# Designing a nanobody against a DUF4224 protein

A surface that mixes greasy and charged side chains poses a double problem: a binder must cover the hydrocarbon without stranding polar groups away from water. The site considered here, on a DUF4224 domain-containing protein from Pseudomonadaceae, was such a surface, largely helical, with leucines and a tryptophan among acids, glutamines and arginines. Every structure and outcome below reflects a model's prediction, and none was measured in a laboratory.

Target sequence: MMLLTPEEVADLTGYRKHSAQIRWLDAQQIPYLVGGDGRAKVLRAPLIERLGGSYAQLSTEQEPQLRLDRVQPSKR

Starting nanobody: QVQLQESGGGLVQAGGSLRLSCAASGSISDFNVVGWYRQAPGKQRELVAVIVNGLKIYADSVKGRFTISRDNAKNTVYLQMDSLRPEDTAVYYCNALKFGDSDVQYWGQGTQVTVSS

Modelled complex:
């Protein structure tokens, strides 16, 4: 997928509130666009390149959250 | 300031399993990224698996076979490697990265994993 999912953005930033996610992304200088729904849209490739990886060789999985997600593949 | 120490590498037959551990020491606790890279002879170092805050990222070549985890109380990162293949043979490096105006990155010494056919 070209974009992180909303749950992946929440896992990445540690926030559920869109404005908090955006402030965090700004503070870390991670590129994003704001969609018509007010959500941050984060591209996978720039994130992975900052981590020193190749986008074509990588996939992402969300870390399970104890209180949220006991059945595949969600967290709370 | 931060020292990373890998353990758990070794020789294993194809189809086998190993568990790598990376213990962090020092005064820094605010890493955004912790994880594992590997480098095979004559190849570029590549990302294997990382945790970015709560988000896990795996290389496609290891997805479904490797599992990264973190024990915050022990300041330790683990890589469970199952269904090992000869092409997984490499030196595995622990890595920690803190985002900022200039990213700060620390590497372990590496641990050899050798998978025989």
């Amino acid at each position: 997928m070209m974009l992180l999912t909303p749950e992946e953005v929440a896992d990445l930033t540690g926030y559920r509130k869109h404005s908090a996610q955006i402030r965090w992304l700004d503070a870390q200088q991670i590129p994003y666009l704001v969609g018509g729904d007010g959500r941050a849209k984060v591209l996978r490739a720039p994130l992975i390149e900052r981590l020193g990886g190749s986008y074509a060789q990588l996939s992402t999985e969300q870390e399970p959250q104890l209180r949220l997600d006991r059945v595949q593949p969600s967290k709370r | 300031q931060v020292q990373l120490q890998e353990s758990g590498g070794g020789l294993v037959q194809a189809g086998g399993s190993l568990r790598l551990s990376c213990a962090a020491s020092g005064s820094i606790s605010d890493f955004n990224v912790v994880g594992w890279y590997r480098q095979a002879p004559g190849k570029q170092r590549e990302l294997v698996a990382v945790i970015v805050n709560g988000l896990k990222i795996y290389a496609d070549s290891v997805k479904g076979r490797f599992t990264i985890s973190r024990d915050n109380a022990k300041n330790t990162v683990y890589l469970q490697m199952d269904s090992l293949r000869p092409e997984d043979t490499a030196v595995y490096y622990c890595n920690a990265l803190k985002f900022g105006d200039s990213d700060v990155q620390y590497w372990g010494q590496g641990t050899q994993v050798t998978v025989s056919s």

Numbering is sequential along each chain, without antibody conventions. Mutations always refer to the binder, and each variant was compared with its parent, the best design up to that point.

At the start, binder Val33, Tyr37, Val52, Leu97 and Phe99 gathered around target Leu51. CDR2 lay along target Glu8, Asp11 and Leu12. In CDR3, Asp101 hydrogen-bonded to target Gln29, and Asp103 formed a salt bridge with target Arg50.

## I57G

I57G caused a large predicted loss. Ile57 in CDR2 had only grazed target Leu51, yet with glycine the complex could not be modelled reliably. So light a contact hardly explains the result; glycine's flexibility may have unsettled the loop.

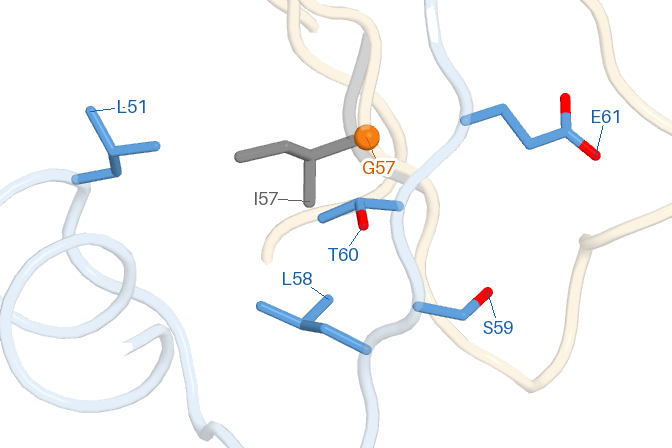
I57G on the parent's pose near target Leu51 and Leu58, with the old side chain gray, the new one orange and target residues blue. Throughout, dashed lines are the polar contacts of just the one model drawn; the text goes by what most predictions agree on, which may be fewer bonds.

## N32T

With N32T, predicted affinity was higher, and this variant became the parent. Asn32 in CDR1 had brushed target Trp24 and Gln28, whereas threonine rested against Trp24, its methyl group plausibly suiting the indole ring. The binder also moved, bringing framework Tyr37 and Leu47 against target Leu51.

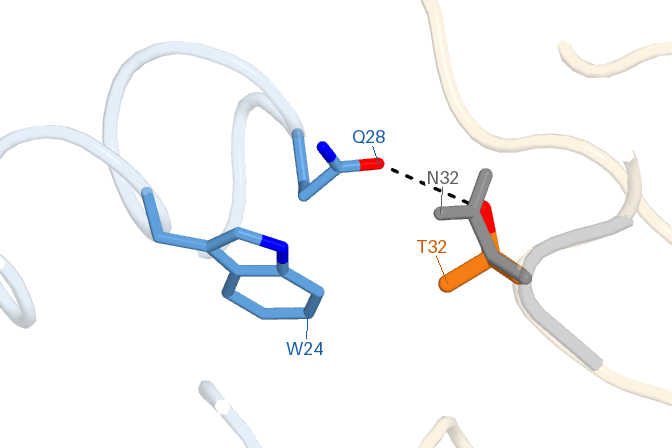
N32T with target Trp24 and Gln28, the old binder overlaid on the new pose.

## D101T/D103E

The predicted effect of D101T/D103E was negative, so the parent stayed. Thr101 gave up the aspartate's hydrogen bond to target Gln29 and found no lasting partner, while Glu103 kept the salt bridge to target Arg50. Either the missing bond or the longer acid could have been responsible.

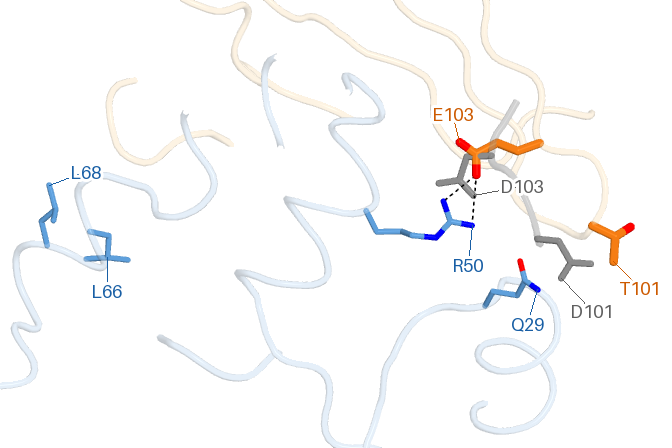
D101T/D103E near target Gln29 and Arg50.

## D103Y

D103Y was expected to be a weaker binder and was set aside. The salt bridge to target Arg50 disappeared, and the ring only skimmed target Tyr55 and Leu66, apparently too little in return.

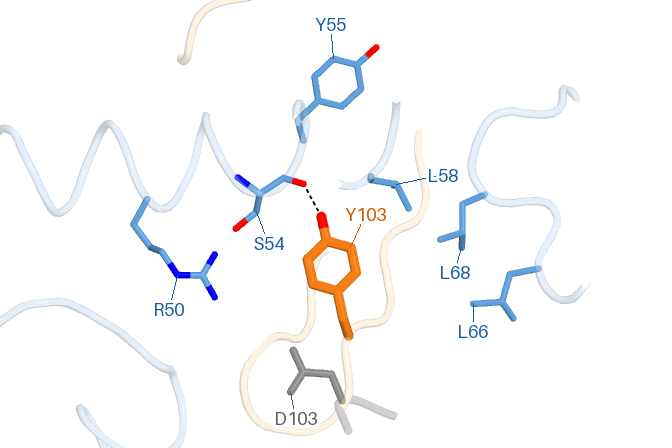
D103Y near target Arg50, Tyr55 and Leu66.

## T32S/G100D

T32S/G100D lowered predicted affinity sharply and was dropped. Serine, lacking the methyl group, lost target Trp24. Asp100 just reached target Gln28, where glycine had lightly met Gln29 and Arg50. As the binder shifted, Asp101 and Asp103 also lost their polar partners, so the damage may have come from either loop.

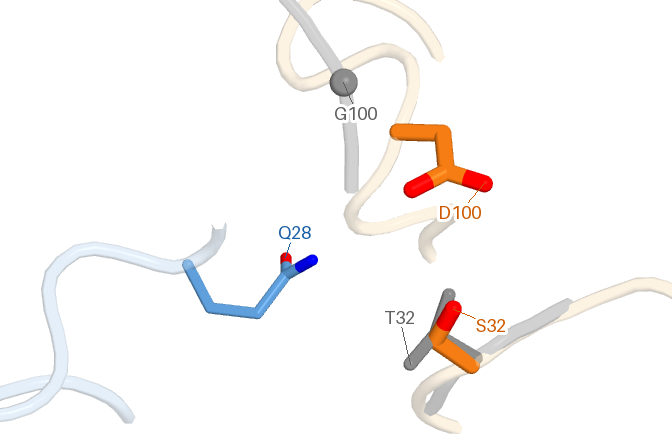
T32S/G100D with target Gln28, the old binder overlaid on the new pose.

## G54R/F99Q

For G54R/F99Q the predicted loss was large, and the parent remained. No dependable binding arrangement emerged. Gly54 had made a backbone hydrogen bond with target Asp11, and Phe99 had covered target Gln28, Ile30, Arg50 and Leu51. Crowding the CDR2 turn or putting an amide on a greasy patch could each have done the harm.

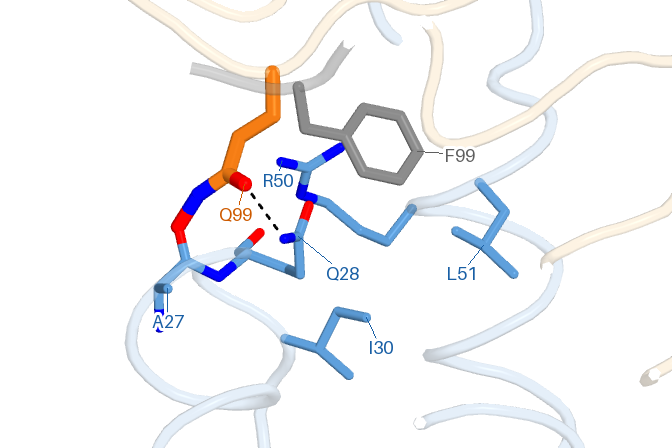
F99Q, from G54R/F99Q, near target Gln28, Ile30, Arg50 and Leu51.

## G100Y/D103S

G100Y/D103S left predicted affinity essentially unchanged and was not adopted. Tyr100 settled against target Gln28, while Ser103 surrendered the Arg50 salt bridge and merely brushed target Leu68. Binder Asp101 lost its hydrogen bond too. New packing may have offset these losses, which suggests that the salt bridge was replaceable.

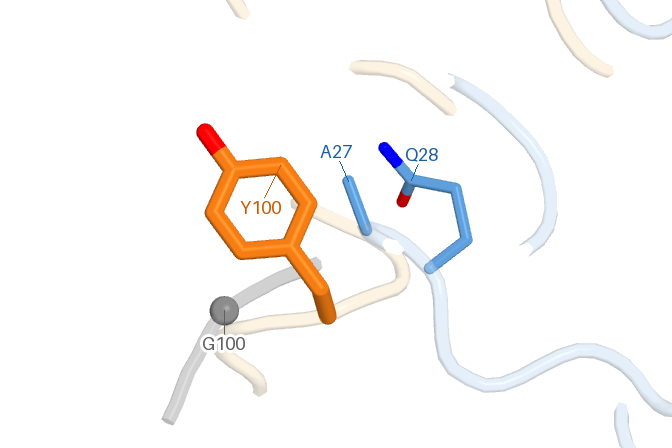
G100Y, from G100Y/D103S, with target Ala27 and Gln28, the old binder overlaid on the new pose.

## L55I

Predicted affinity was much lower with L55I, which was discarded. Leu55 had lain against target Glu8, Asp11 and Leu12, but its isomer gave no credible complex. Since the two are similarly hydrophobic, shape was the likely cause: isoleucine branches next to the backbone, which the CDR2 turn may not accommodate.

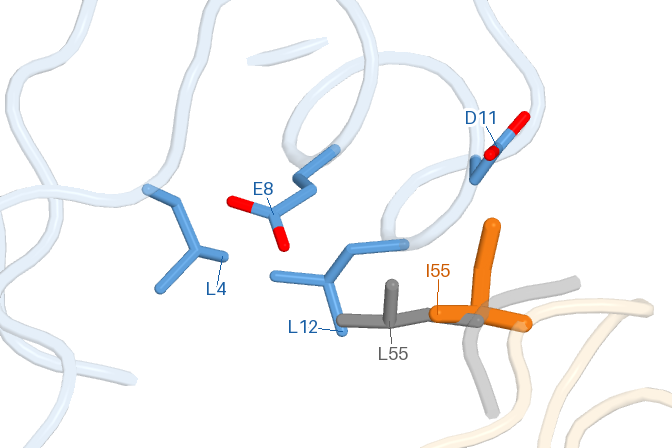
L55I on the parent's pose beside target Leu4, Glu8, Asp11 and Leu12.

## V33L/F99L

V33L/F99L brought a predicted loss and was not kept. Leu33 met target Leu51 as valine had. Leu99 retained target Ile30 and Arg50 but no longer reached Gln28 or Leu51, and binder Tyr37 lost its hydrogen bond to the Leu51 backbone. Reduced coverage at 99 or extra bulk at 33 may have been to blame.

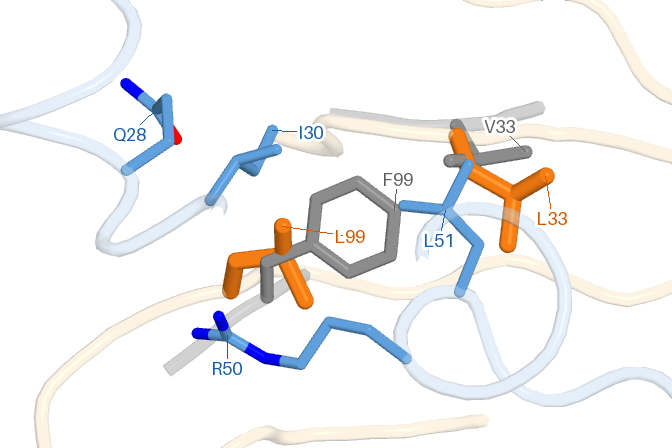
V33L/F99L near target Gln28, Ile30, Arg50 and Leu51.

## L55K

The predicted effect of L55K was strongly negative, leaving the parent in place. Lysine might seem a natural partner for target Glu8 and Asp11, but the binder could no longer be placed with confidence. Leucine had also covered target Leu12, and a flexible, charged chain was probably a poor substitute there.

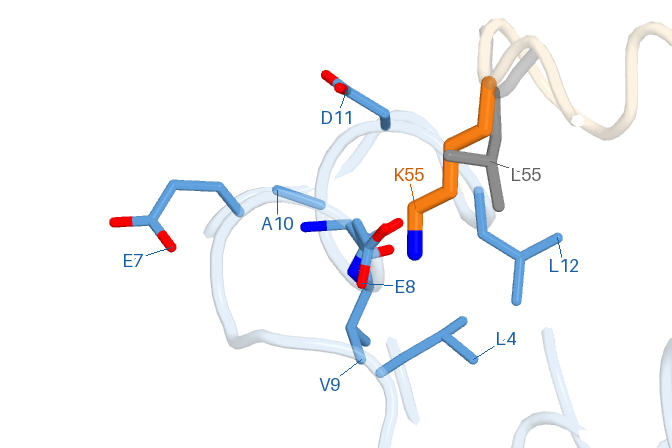
L55K on the parent's pose beside target Glu8, Asp11 and Leu12.

## L55K/I57F

L55K/I57F was expected to be a far weaker binder and was rejected. In this parent Ile57 leaned on target Ile48, and Leu55 on the target's Leu12 helix; the variant yielded no trustworthy complex. Lysine alone had already had that effect, so little could be learned about Phe57.

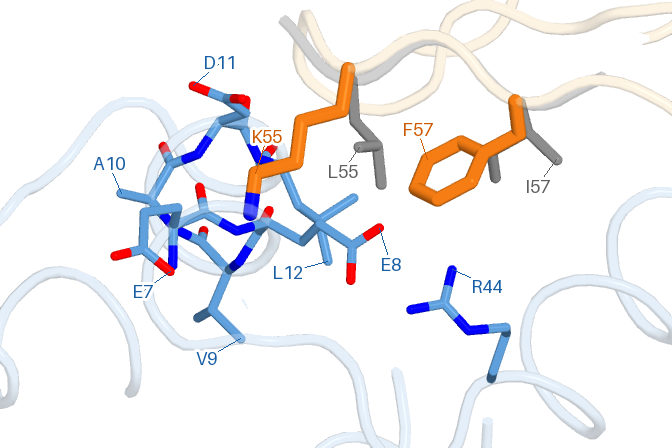
L55K/I57F on the parent's pose near target Glu8, Asp11, Leu12 and Arg44.

## V52I/D101L

V52I/D101L produced a large predicted gain and became the parent. Ile52 in CDR2 kept valine's contacts with target Leu12 and Leu51, and the larger side chain also reached Trp24. Leu101 replaced the hydrogen bond to target Gln29 with packing against it, and binder Phe99 picked up target Leu47. Broader nonpolar burial is a reasonable explanation, although the credit cannot be divided between the mutations.

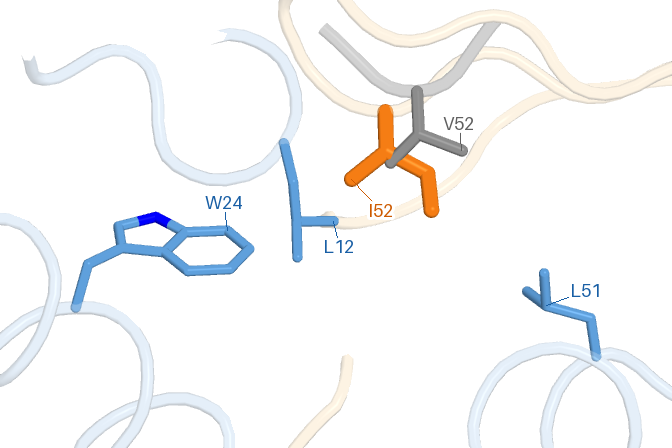
V52I, from V52I/D101L, with target Leu12, Trp24 and Leu51.

## T32V/I57L

Predicted affinity was lower for T32V/I57L, so the parent stood. Thr32 by now also hydrogen-bonded to target Gln28; valine, similar in shape but without a hydroxyl, kept only the Trp24 contact. Leu57 left target Ile48 and just grazed Arg44. Either loss could have outweighed the new contacts made elsewhere with target Leu47 and Leu51.

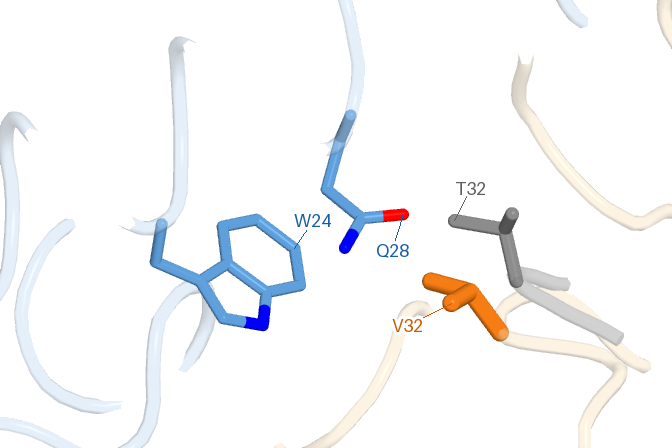
T32V, from T32V/I57L, with target Trp24 and Gln28, the old binder overlaid on the new pose.

## F99W/L101F

F99W/L101F gave a steep predicted loss and went no further. Trp99 held target Ile30, Leu47, Arg50 and Leu51 but let go of Gln28, and Phe101 lost leucine's contact with Gln29. The hydrogen bond from binder Thr32 to Gln28 vanished as well. The larger rings may have displaced the binder from these glutamines.

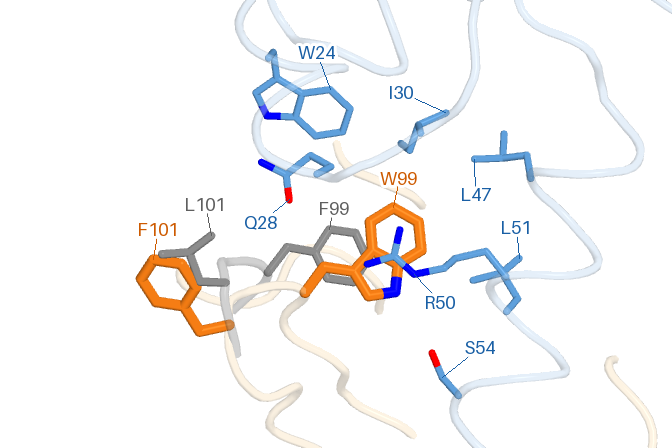
F99W/L101F near target Gln28, Ile30, Leu47, Arg50 and Leu51.

## L55M/K98W

With L55M/K98W, predicted affinity was far lower, and the parent was retained. Met55 kept leucine's partners and added target Leu4, while neither residue at CDR3 position 98 engaged the target steadily. Binder Tyr37 slipped off target Leu51, but the contacts do not account for so large a drop.

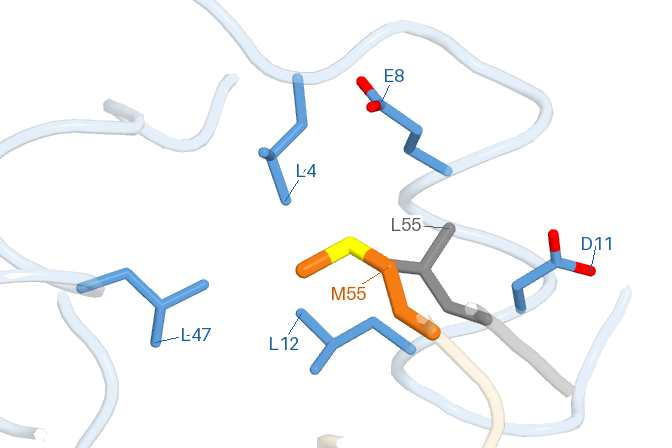
L55M, from L55M/K98W, with target Leu4, Glu8, Asp11 and Leu12.

## L55F/D103T

The predicted effect of L55F/D103T was negative, and it was not carried forward. Phe55 extended leucine's contacts to target Leu4, while Thr103 traded the Arg50 salt bridge for contact with target Leu58. Binder Tyr37 and Ile52 also stopped packing against target Leu51. The ring's own contribution could not be separated from that of the missing acid.

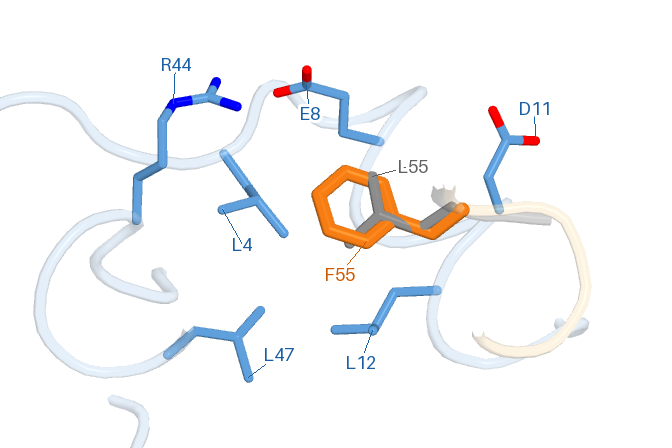
L55F, from L55F/D103T, with target Leu4, Glu8, Asp11 and Leu12, the old binder overlaid on the new pose.

## L55Y/S102R

L55Y/S102R was expected to be a stronger binder and became the parent. Binder Tyr55 covered the same target residues as phenylalanine had and added a hydrogen bond to target Arg44. Position 102 had no steady partner before or after. Binder Tyr37 and Ile52 gave up packing against target Leu51, while Tyr37 and Leu97 met the target's own Tyr55. The new hydrogen bond is an attractive explanation, though an effect of Arg102 cannot be excluded.

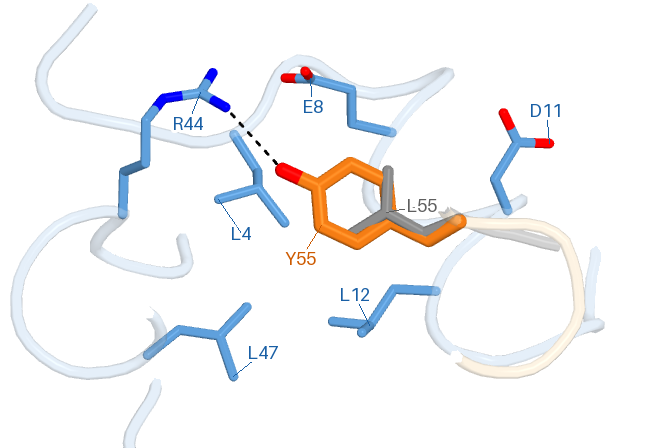
L55Y, from L55Y/S102R, with target Leu4, Leu12 and Arg44, the old binder overlaid on the new pose.

## Y55I/G100D

Y55I/G100D led to a large predicted loss and was abandoned. No convincing complex formed once tyrosine, with its bond to target Arg44, was gone and an acid replaced the glycine that had skirted target Ala27 through Gln29 and Arg50. The result echoed L55I, so isoleucine alone may have sufficed.

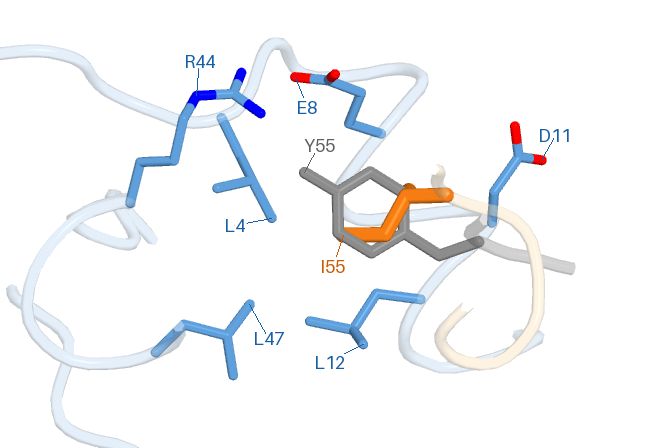
Y55I, from Y55I/G100D, near target Leu4, Leu12 and Arg44.

## I57T/F99W

I57T/F99W lowered predicted affinity greatly, and the parent was kept. Thr57 still met target Ile48, and Trp99 added target Leu51 to phenylalanine's partners, so the contacts offer no clear explanation. A polar hydroxyl beside Ile48 or an oversized ring may have fitted poorly despite touching.

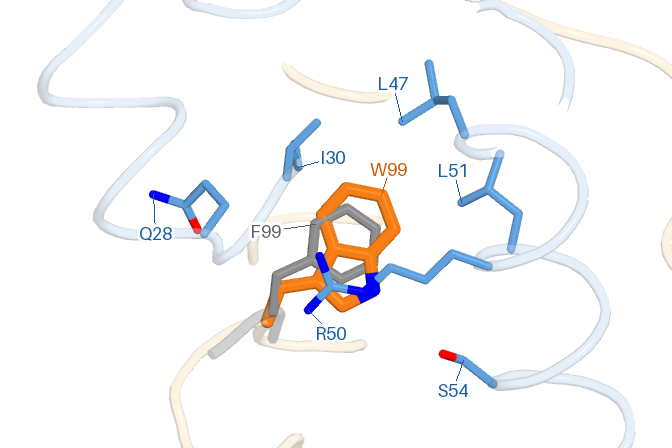
F99W, from I57T/F99W, with target Gln28, Ile30, Leu47, Arg50 and Leu51.

## The resulting design

The best design combined N32T, V52I/D101L and L55Y/S102R. Its predicted affinity was much higher than that of the start, and its interface was modelled with confidence.

Final sequence: QVQLQESGGGLVQAGGSLRLSCAASGSISDFTVVGWYRQAPGKQRELVAVIINGYKIYADSVKGRFTISRDNAKNTVYLQMDSLRPEDTAVYYCNALKFGLRDVQYWGQGTQVTVSS

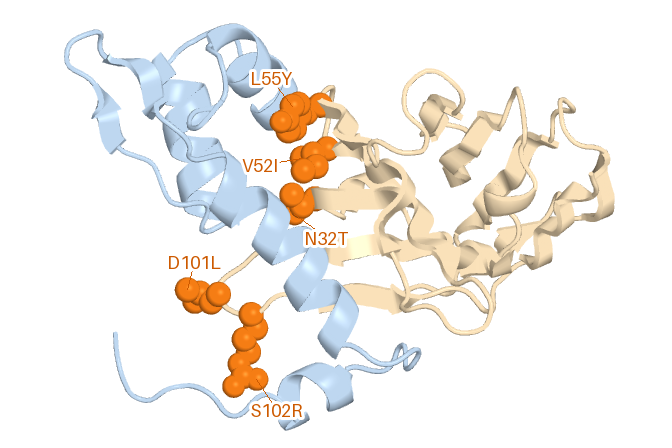
The final complex, with the target pale blue, the binder pale orange and side chains that differ from the start as orange spheres.

## What this target wants from a binder

The predictions favored closely fitted nonpolar side chains with a few well-placed polar groups. In CDR1, this meant threonine at 32, serving target Trp24 and Gln28, and valine at 33 against Leu51. In CDR2, it meant isoleucine at 52 against target Leu12 and Trp24, isoleucine at 57 against Ile48, and leucine or tyrosine at 55 over Leu12, with tyrosine also bonding to Arg44. Binder Asn53 and Gly54 supplied hydrogen bonds to the target backbone.

In CDR3, the predictions favored phenylalanine at 99 over target Ile30, Leu47 and Arg50, and leucine at 101 against Gln29. Aspartate at 103 was a useful, though apparently replaceable, partner for target Arg50. Binder Tyr37 bonded to the backbone of target Leu51 and joined Asn95, Leu97 and Trp107 around target Tyr55.

The clearest things to avoid were isoleucine or lysine at 55 and glycine at 57, each of which alone caused a large predicted loss. Tryptophan at 99 and aspartate at 100 also accompanied large predicted losses, but only alongside other mutations, so the case against them was less certain.